Q: Which surface of the target does this binder cover?

A: It covers a largely hydrophobic face formed by beta strands, along with a neighbouring loop, on a PqqD family peptide modification chaperone from Paenibacillus macerans. All structures and outcomes here are computed predictions rather than measurements, so real binding may differ.

Q: The target sequence is: MSNICKKIKSPCHKVQDDLYLVLSPVGNMVALNESLYFIWDNCNGRKSSHDMAVKLYDLCTNKHEININQMESDIDDAIVSLLEDQLIVRV

The starting minibinder, 67 residues long, is: NLDLKEIYKRPRKYYRELGGEDEELFDRVVDAVILQVGGSVSQETLIKIIEATLKDVVEFLKEEANN

Folding the sequences together gives this model.
């Protein structure tokens, strides 16, 4: 709801499992794990943290082990990190 | 036992062959890869990762310049 963001188009290379390197618009190389990469790639200017949490929850095979409110909180934390690294902008 | 001269030399030659001209960007890419995996892969693998990363960066920048 409150954290609708759009990723900034940036060069990205998958170095290995669970490790991506992204070149931010200000020239910093930023390391993303698989989860941060997924969130960054799904910031399309139309999805809130809640929307992304619902989407991830629907994709999980083990739904009863997942707290969707905690997942939303974790996504909010990821968005803060991505904003600080200048890989996304608020819309 | 990493040979830092070689780790910069081969990728720098490759970067320039790709048309890369920004040496500060080159250093940032090499430094970032070394930071992330420099202690966990062989030197040959490290160099290959650096070159693959440089290729993606240069290709992205060329694509942006054409649009």
């Amino acid at each position: 709801m409150s954290n609708i963001c759009k990723k900034i188009k940036s060069p990205c290379h998958k170095v290995q499992d669970d490790l991506y390197l992204v070149l931010s618009p200000v020239g910093n190389m930023v390391a993303l794990n698989e989860s941060l990469y997924f969130i960054w790639d799904n910031c399309n200017g139309r999805k809130s943290s809640h929307d992304m949490a619902v989407k991830l929850y629907d994709l999980c095979t083990n739904k009863h082990e997942i707290n969707i409110n905690q997942m939303e909180s974790d996504i909010d934390d990821a968005i803060v990190s991505l904003l600080e690294d200048q890989l996304i902008v608020r819309v | 036992n990493l040979d830092l001269k070689e780790i910069y030399k081969r990728p720098r030659k490759y970067y320039r062959e790709l048309g890369g001209e920004d040496e500060e960007l080159f250093d940032r890419v090499v430094d970032a890869v070394i930071l992330q995996v420099g202690g966990s892969v062989s030197q040959e693998t490290l160099i290959k990762i650096i070159e693959a990363t440089l290729k993606d960066v240069v290709e992205f920048l060329k694509e942006e310049a054409n649009n």

How do they meet?

A: The binder's second helix, including positions 25 to 37, lies against target Leu19, Leu23, Gly27, Met29 and Ala31. Its third helix, including positions 45 to 64, runs past target Val15 and His13 to the loop of Lys9, Ser10 and Pro11.

Q: The first trial makes the binder edits Leu25→Glu and Phe60→Tyr. The leucine rests on target Leu23, the phenylalanine on that loop. I'm curious whether the pair is predicted to leave the target more firmly bound than the starting design does.

A: No, far less firmly in the prediction. No reliable bound arrangement emerges. Both edits add polarity at packing contacts, which may be costly, but their effects can't be separated.

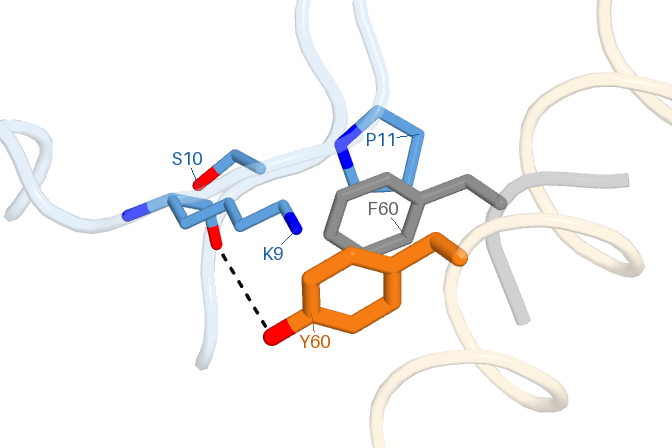
Phe60→Tyr beside target Lys9, Ser10 and Pro11, with the old side chain gray, the new one orange and target residues blue. Dashes in these pictures mark polar contacts in a single prediction; the description keeps to bonds found in a majority of the models.

Q: How does Phe60→Met alone, replacing the ring against the target loop, compare with the starting design?

A: It is predicted to bind much more weakly, and its placement is uncertain. Methionine is hydrophobic too, so the loop may need the particular shape and rigidity of phenylalanine.

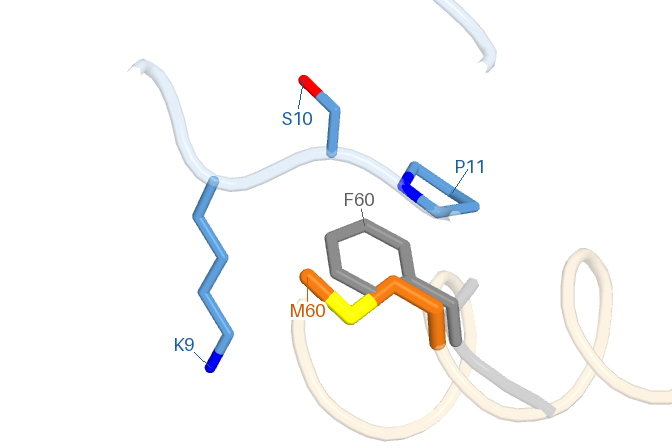
Phe60→Met beside target Lys9, Ser10 and Pro11.

Q: Next come Leu25→Arg, Val29→Asn and Glu64→Asp. The first two old residues touch target Leu23 and Met29 respectively, and the glutamate forms a salt bridge with target Lys9. Is this variant predicted to bind less well?

A: Yes, far less well, the model suggests. It gives no dependable contacts. A polar amide against methionine or a shorter reach toward lysine could contribute.

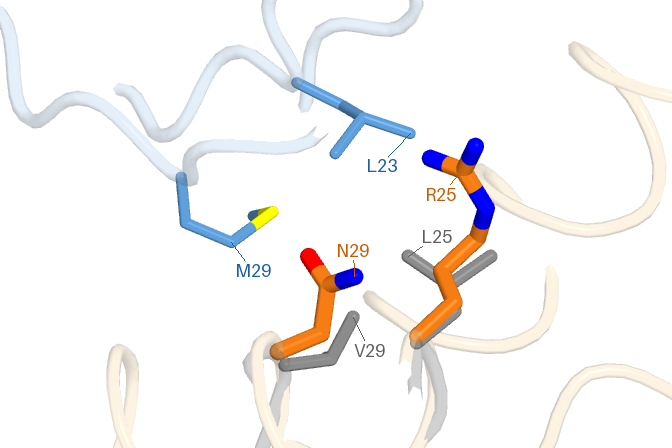
Val29→Asn and Leu25→Arg, overlaid on the earlier pose, with target Leu23 and Met29.

Q: Binder Asp56 lies against target His13 and hydrogen-bonds to it. Does modelled binding survive Asp56→Thr intact?

A: Yes, and predicted binding improves, making this the best design so far. Threonine keeps both the packing and the hydrogen bond. The contacts don't explain the gain, though shedding a charge and adding a methyl group may suit a partly buried site.

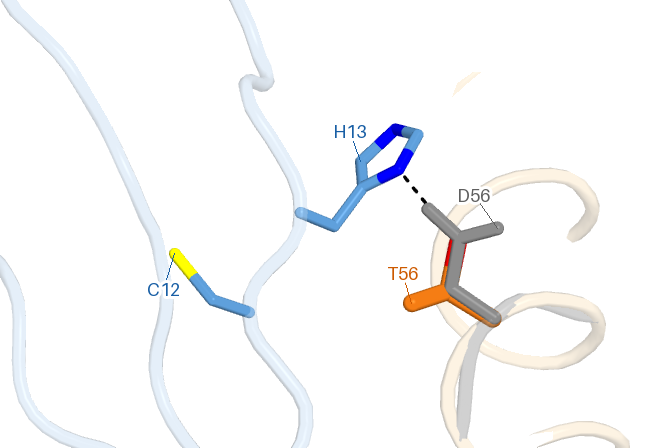
Asp56→Thr with target Cys12 and His13.

Q: With Thr56 carried forward, is computed binding gained or reduced by Val33→Thr and Ala52→Lys? The valine only grazes target Leu21, and the alanine target His13.

A: Greatly reduced, in the prediction. Thr33 remains marginal and Lys52 leans on target His13, but the binder shifts. Its Thr56 loses the hydrogen bond, and its Gln36 and Glu64 stop packing against target Leu19 and Lys9. The lysine may crowd the histidine, although the other edit could share the blame.

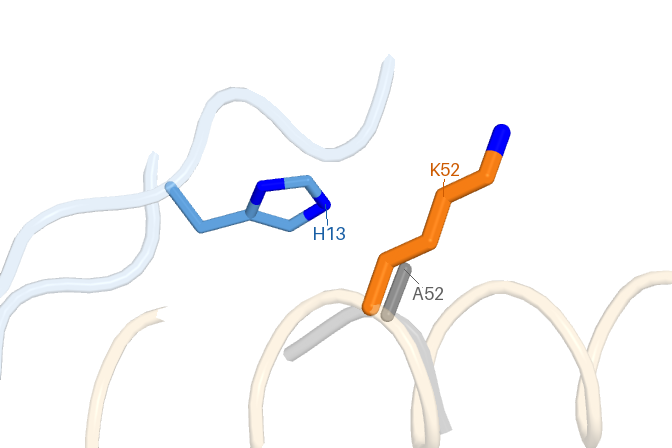
Ala52→Lys with target His13.

Q: Consider Val29→Tyr, Val37→Thr and Phe60→Tyr. Binder Val29 meets target Met29, Val37 skims target Val15, Gln16 and Leu19, and Phe60 covers the loop. Is the target predicted to be held more firmly than by the best design so far?

A: No, the expected hold is far weaker. The model can't place the binder with confidence. A large ring replacing valine may not fit, but no single edit is isolated.

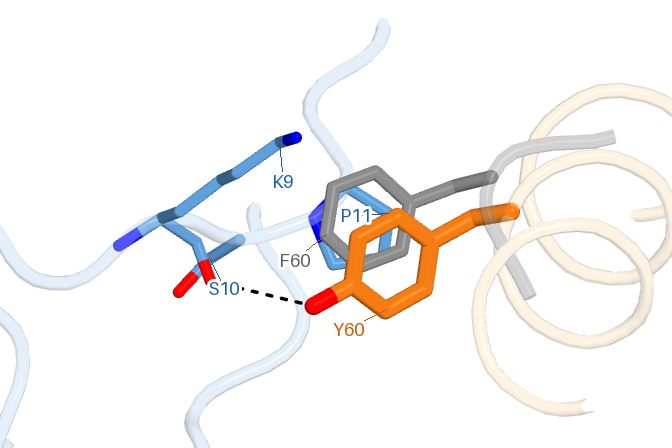
Phe60→Tyr near target Lys9, Ser10 and Pro11.

Q: Describe how Val29→Lys, Thr53→Gln and Thr56→Asn together affect binding. The valine sits on target Met29, and both threonines on target His13, with Thr56 supplying the hydrogen bond.

A: Modelled binding is much weaker than for the best design so far, with no trustworthy pose. Burying a charge beside methionine, or disturbing the fit around histidine, could be responsible.

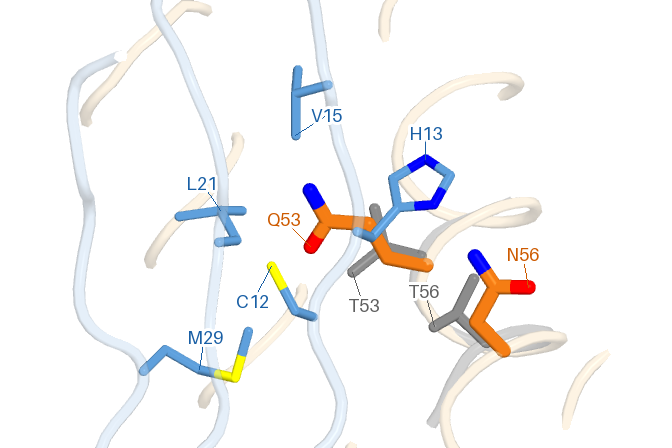
Thr56→Asn and Thr53→Gln, overlaid on the earlier pose, with target residues including His13, Val15 and Leu21.

Q: Would a variant with Ala52→Leu, Val57→Ala and Phe60→Trp be expected to bind less well? The alanine brushes target His13, the valine just reaches target Pro11 and Leu23, and the phenylalanine rests on the loop.

A: Yes, far less well by prediction, and the arrangement is unresolved. Enlarging two side chains while shrinking another plausibly spoils the third helix's fit.

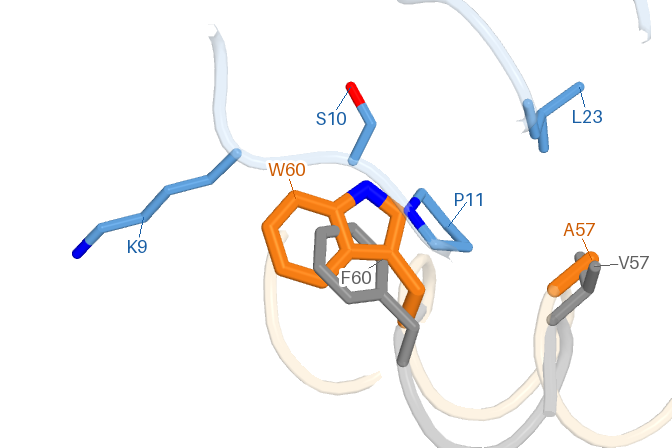
Phe60→Trp and Val57→Ala with target Lys9, Ser10, Pro11 and Leu23.

Q: Does predicted binding survive Val29→Phe and Thr53→Tyr, where the old residues contact target Met29 and His13 respectively?

A: No, it is expected to weaken sharply. No convincing complex forms in the model. Both sites start with compact side chains, and one or both may lack room for an aromatic ring.

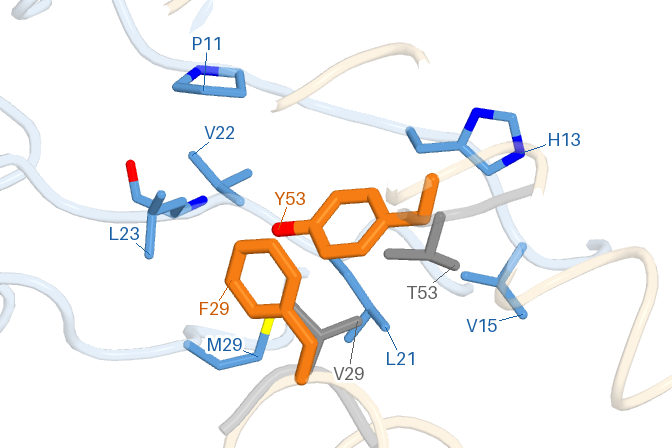
Thr53→Tyr and Val29→Phe with target residues including His13, Leu21, Leu23 and Met29.

Q: Is expected binding gained or reduced with Thr45→Glu and Ala52→Gly? The threonine has no consistent target contact, and the alanine lightly touches target His13.

A: Gained, according to the model, so both edits join Thr56 in the best design so far. Glu45 still has no steady partner, but the Gly52 backbone hydrogen-bonds to target His13, and binder Val57 now packs against target Pro11. Removing the methyl group may let the helix settle closer, though a contribution from Glu45 can't be excluded.

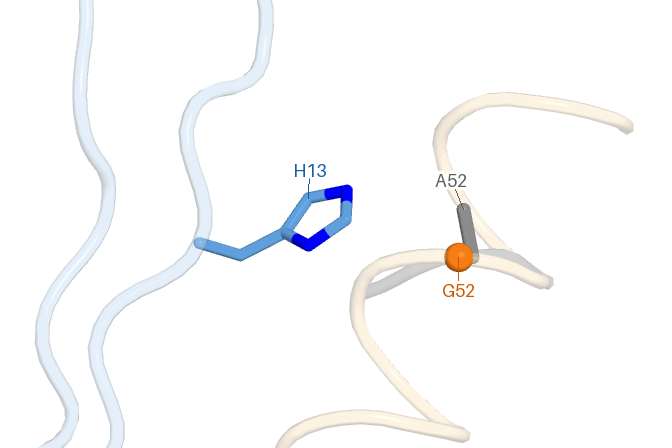
Ala52→Gly with target His13.

Q: On that new background, I'm curious about Leu25→Arg alone, at the contact with target Leu23. Is the target expected to be bound more firmly?

A: No, about as firmly in the prediction, and the edit isn't kept. Arginine hardly reaches target Leu23, while binder Val57 picks up packing there, perhaps compensating. This hints that the arginine was not the main problem in the earlier triple edit, although the background differs.

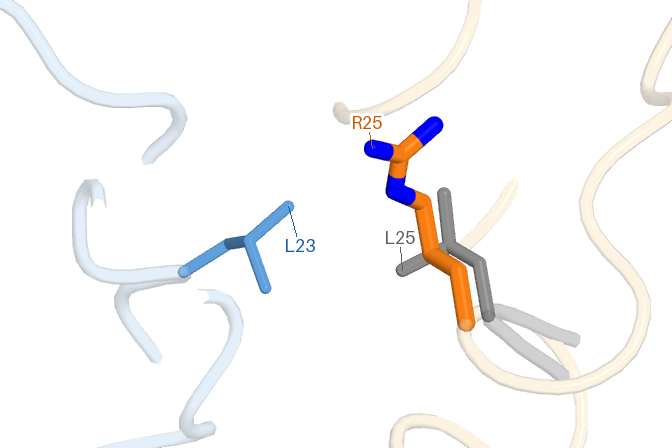
Leu25→Arg with target Leu23.

Q: How does a variant with Ile49→Ser, Val57→Leu and Phe60→Val compare? Those residues currently lie against target Val15, Pro11 and the whole loop, respectively.

A: Its computed binding is far weaker than that of the best design so far, and its position is unclear. Two hydrophobic contacts lose bulk at once, which the larger leucine probably can't offset.

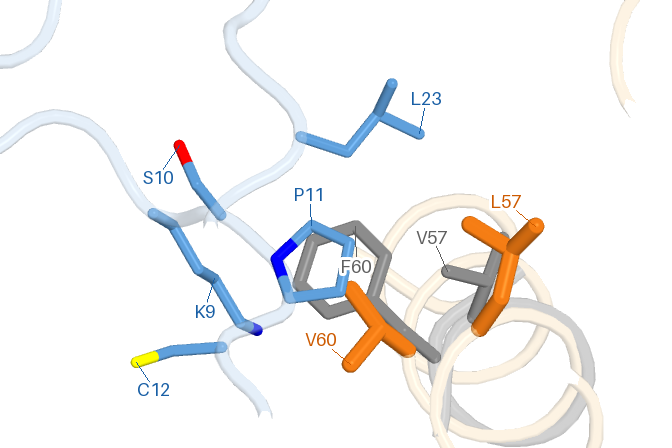
Phe60→Val and Val57→Leu, overlaid on the earlier pose, with target residues including Lys9, Pro11 and Leu23.

Q: Take Gly52→Thr, Val57→Trp and Phe60→Ile. The glycine backbone bonds to target His13, the valine meets target Pro11, and the phenylalanine covers the loop. Is this combination predicted to bind less well?

A: Yes, less well, as modelled. Trp57 spans target Pro11, Leu23 and Pro25, and Ile60 keeps the loop contacts, but the pose shifts. Thr52 lacks the backbone bond to target His13, and binder Thr53 no longer packs there. Binder Gln36 trades target Leu19 and Ala31 for Leu21, while binder Leu25 and Val29 gain target Gly27 and Leu23. The added packing apparently doesn't repay what is lost.

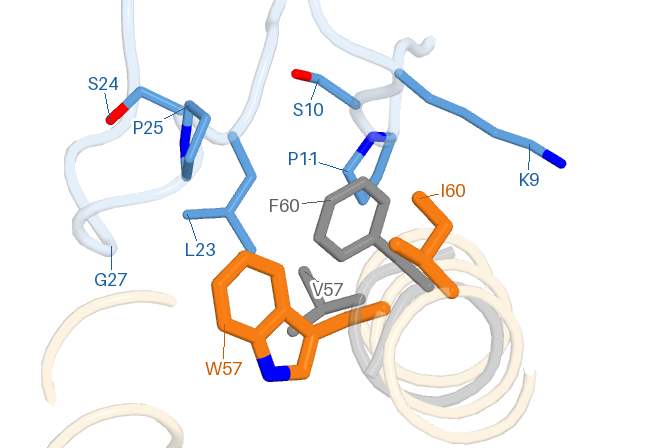
Phe60→Ile and Val57→Trp, with the old binder overlaid on the new pose, near target residues including Pro11, Leu23 and Pro25.

Q: Does computed binding survive Val33→Trp and Glu64→Ala intact? The valine is at the edge of contact with target Leu21, and the glutamate lies along target Lys9, pairing with its charge.

A: No, predicted binding falls steeply, leaving no reliable pose. Alanine can't form the salt bridge, and tryptophan may be too large for its site. Either could matter.

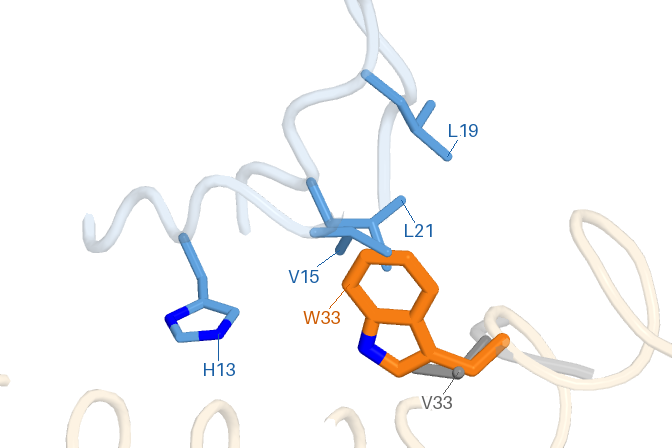
Val33→Trp, overlaid on the earlier pose, with target His13, Val15, Leu19 and Leu21.

Q: Is predicted binding gained or reduced with Val37→Tyr and Glu64→His? The valine skims target Val15, Gln16 and Leu19, and the glutamate makes that same bridge to target Lys9.

A: Much reduced, in the model. The binder sits differently: Tyr37 contacts target Leu23 and Gly27, hydrogen-bonding to the glycine's backbone, while His64 only grazes target Asn33. These contacts seem to belong to a poorer alternative arrangement, so a new hydrogen bond needn't signal progress.

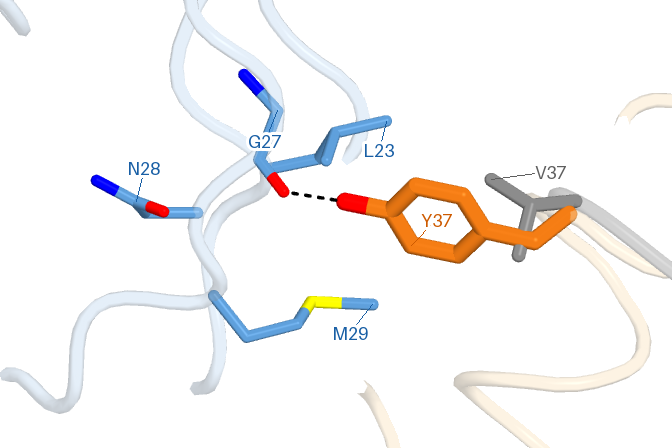
Val37→Tyr, with the old binder overlaid on the new pose, near target Leu23, Gly27, Asn28 and Met29.

Q: Now Arg28→Gly, Val29→Ile and Ile49→Leu. The arginine touches target Gly27 and hydrogen-bonds to its backbone, while the others meet target Met29 and Val15. Are these edits predicted to leave the target more firmly bound?

A: No, the expected hold is about the same, so they aren't carried forward. Gly28 loses the bond and just brushes target Met29. Ile29 and Leu49 keep their partners, and binder Val37 gains packing against target Gln16. Either the arginine's bond is dispensable or the other edits compensate.

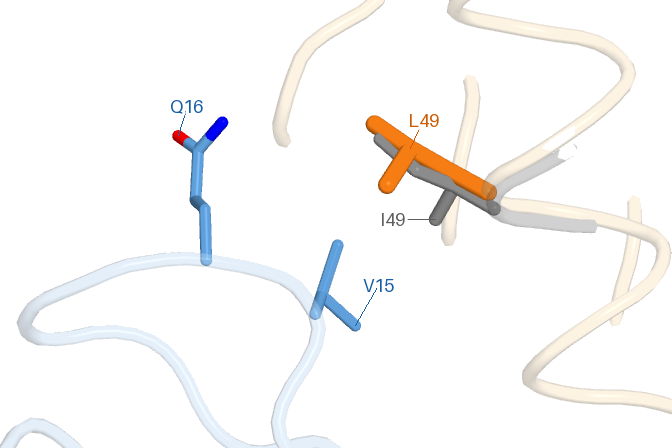
Ile49→Leu with target Val15 and Gln16.

Q: Describe binding with Ala32→Asp, Val37→Ile and Phe60→Tyr. The alanine sits against target Met29, the valine lightly meets target Val15, Gln16 and Leu19, and the phenylalanine lies on the loop.

A: It is predicted to be far weaker than for the best design so far, without a credible placement. Aspartate beside methionine may bury an unpaired charge. Tyr60 again appears in a poor variant, though it hasn't been tested alone.

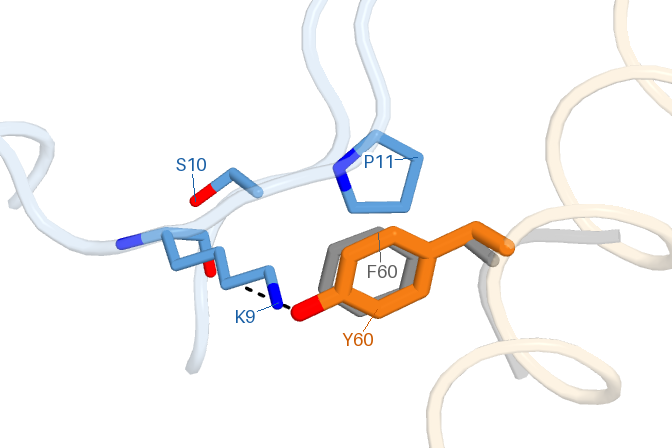
Phe60→Tyr with target Lys9, Ser10 and Pro11.

Q: Would a variant with Leu35→Phe, Thr53→Val and Val57→Ile be predicted to bind less well? The leucine has no lasting target contact, the threonine rests on target His13, and the valine on target Pro11.

A: No, it is expected to bind better, and all three edits are kept. Phe35 still lacks a steady partner, Val53 stays against target His13, and Ile57 reaches both target Pro11 and Leu23. Swapping a hydroxyl for a methyl at 53 and adding one carbon at 57 may improve hydrophobic fit without crowding, but the credit belongs to the set.

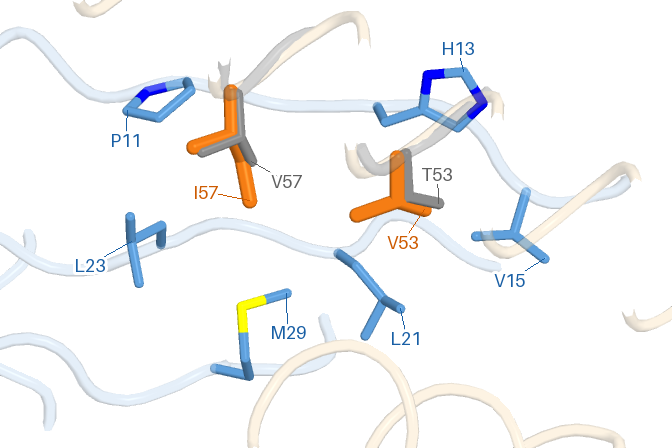
Thr53→Val and Val57→Ile with target residues including Pro11, His13 and Leu23.

Q: Does that design's modelled binding survive Ile49→Leu alone, at the contact with target Val15?

A: Yes, predicted binding is essentially intact, though no better, so isoleucine stays. Leucine also covers target Val15, and binder Ile57 gains contact with target Met29. The site appears to accept either hydrophobic shape.

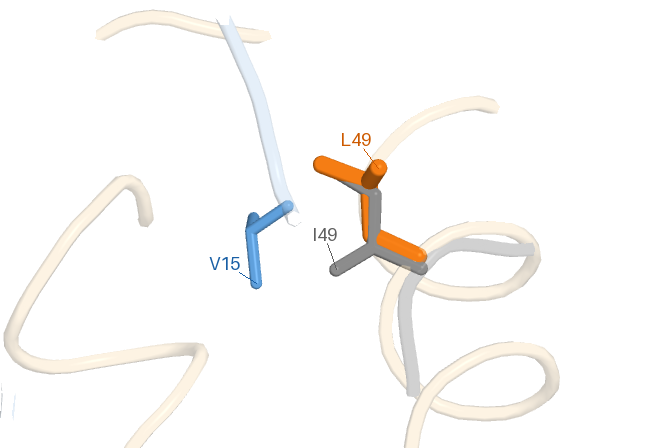
Ile49→Leu with target Val15.

Q: Which design is best overall?

A: The one carrying Leu35→Phe, Thr45→Glu, Ala52→Gly, Thr53→Val, Asp56→Thr and Val57→Ile. It is predicted to bind far better than the start, with a confidently modelled interface.

Its sequence is: NLDLKEIYKRPRKYYRELGGEDEELFDRVVDAVIFQVGGSVSQEELIKIIEGVLKTIVEFLKEEANN

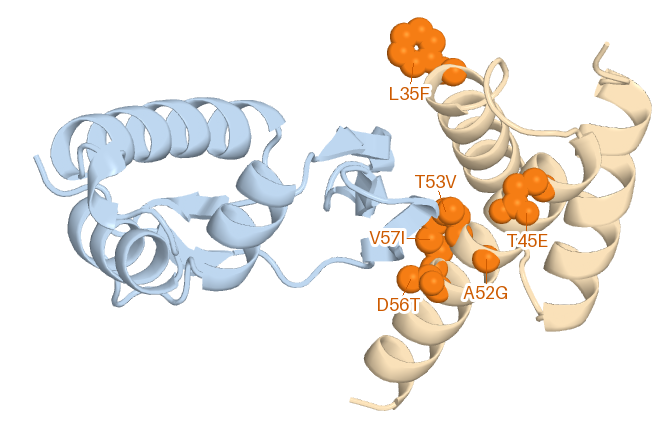
The final complex, with the target pale blue, the binder pale orange and side chains that differ from the start as orange spheres.

Q: What does this target want from a binder?

A: The predictions favor compact, uncharged residues around target His13: binder Gly52 offering its backbone, Val53 packing alongside, and Thr56 supplying another hydrogen bond. Toward the loop, they favor binder Ile57 across target Pro11 and Leu23, Phe60 over target Lys9 to Pro11, and Glu64 paired with target Lys9. Phe60 has the most direct support of those three, since replacing it with methionine alone is predicted to be very costly.

Along the strands, they favor small hydrophobic side chains at binder positions 29 and 32 against target Met29, and isoleucine or leucine at 49 against target Val15. Binder Gln36 covers target Leu19 but is never varied, while positions 25 and 28 look more forgiving.

The predictions argue against polar or aromatic residues at binder position 29, charge at 32, larger residues at 52, bulky ones at 53, and replacing Phe60 or Glu64, though most of those warnings come from combined edits. Overall, they favor small adjustments that preserve the fit around the target's histidine and loop.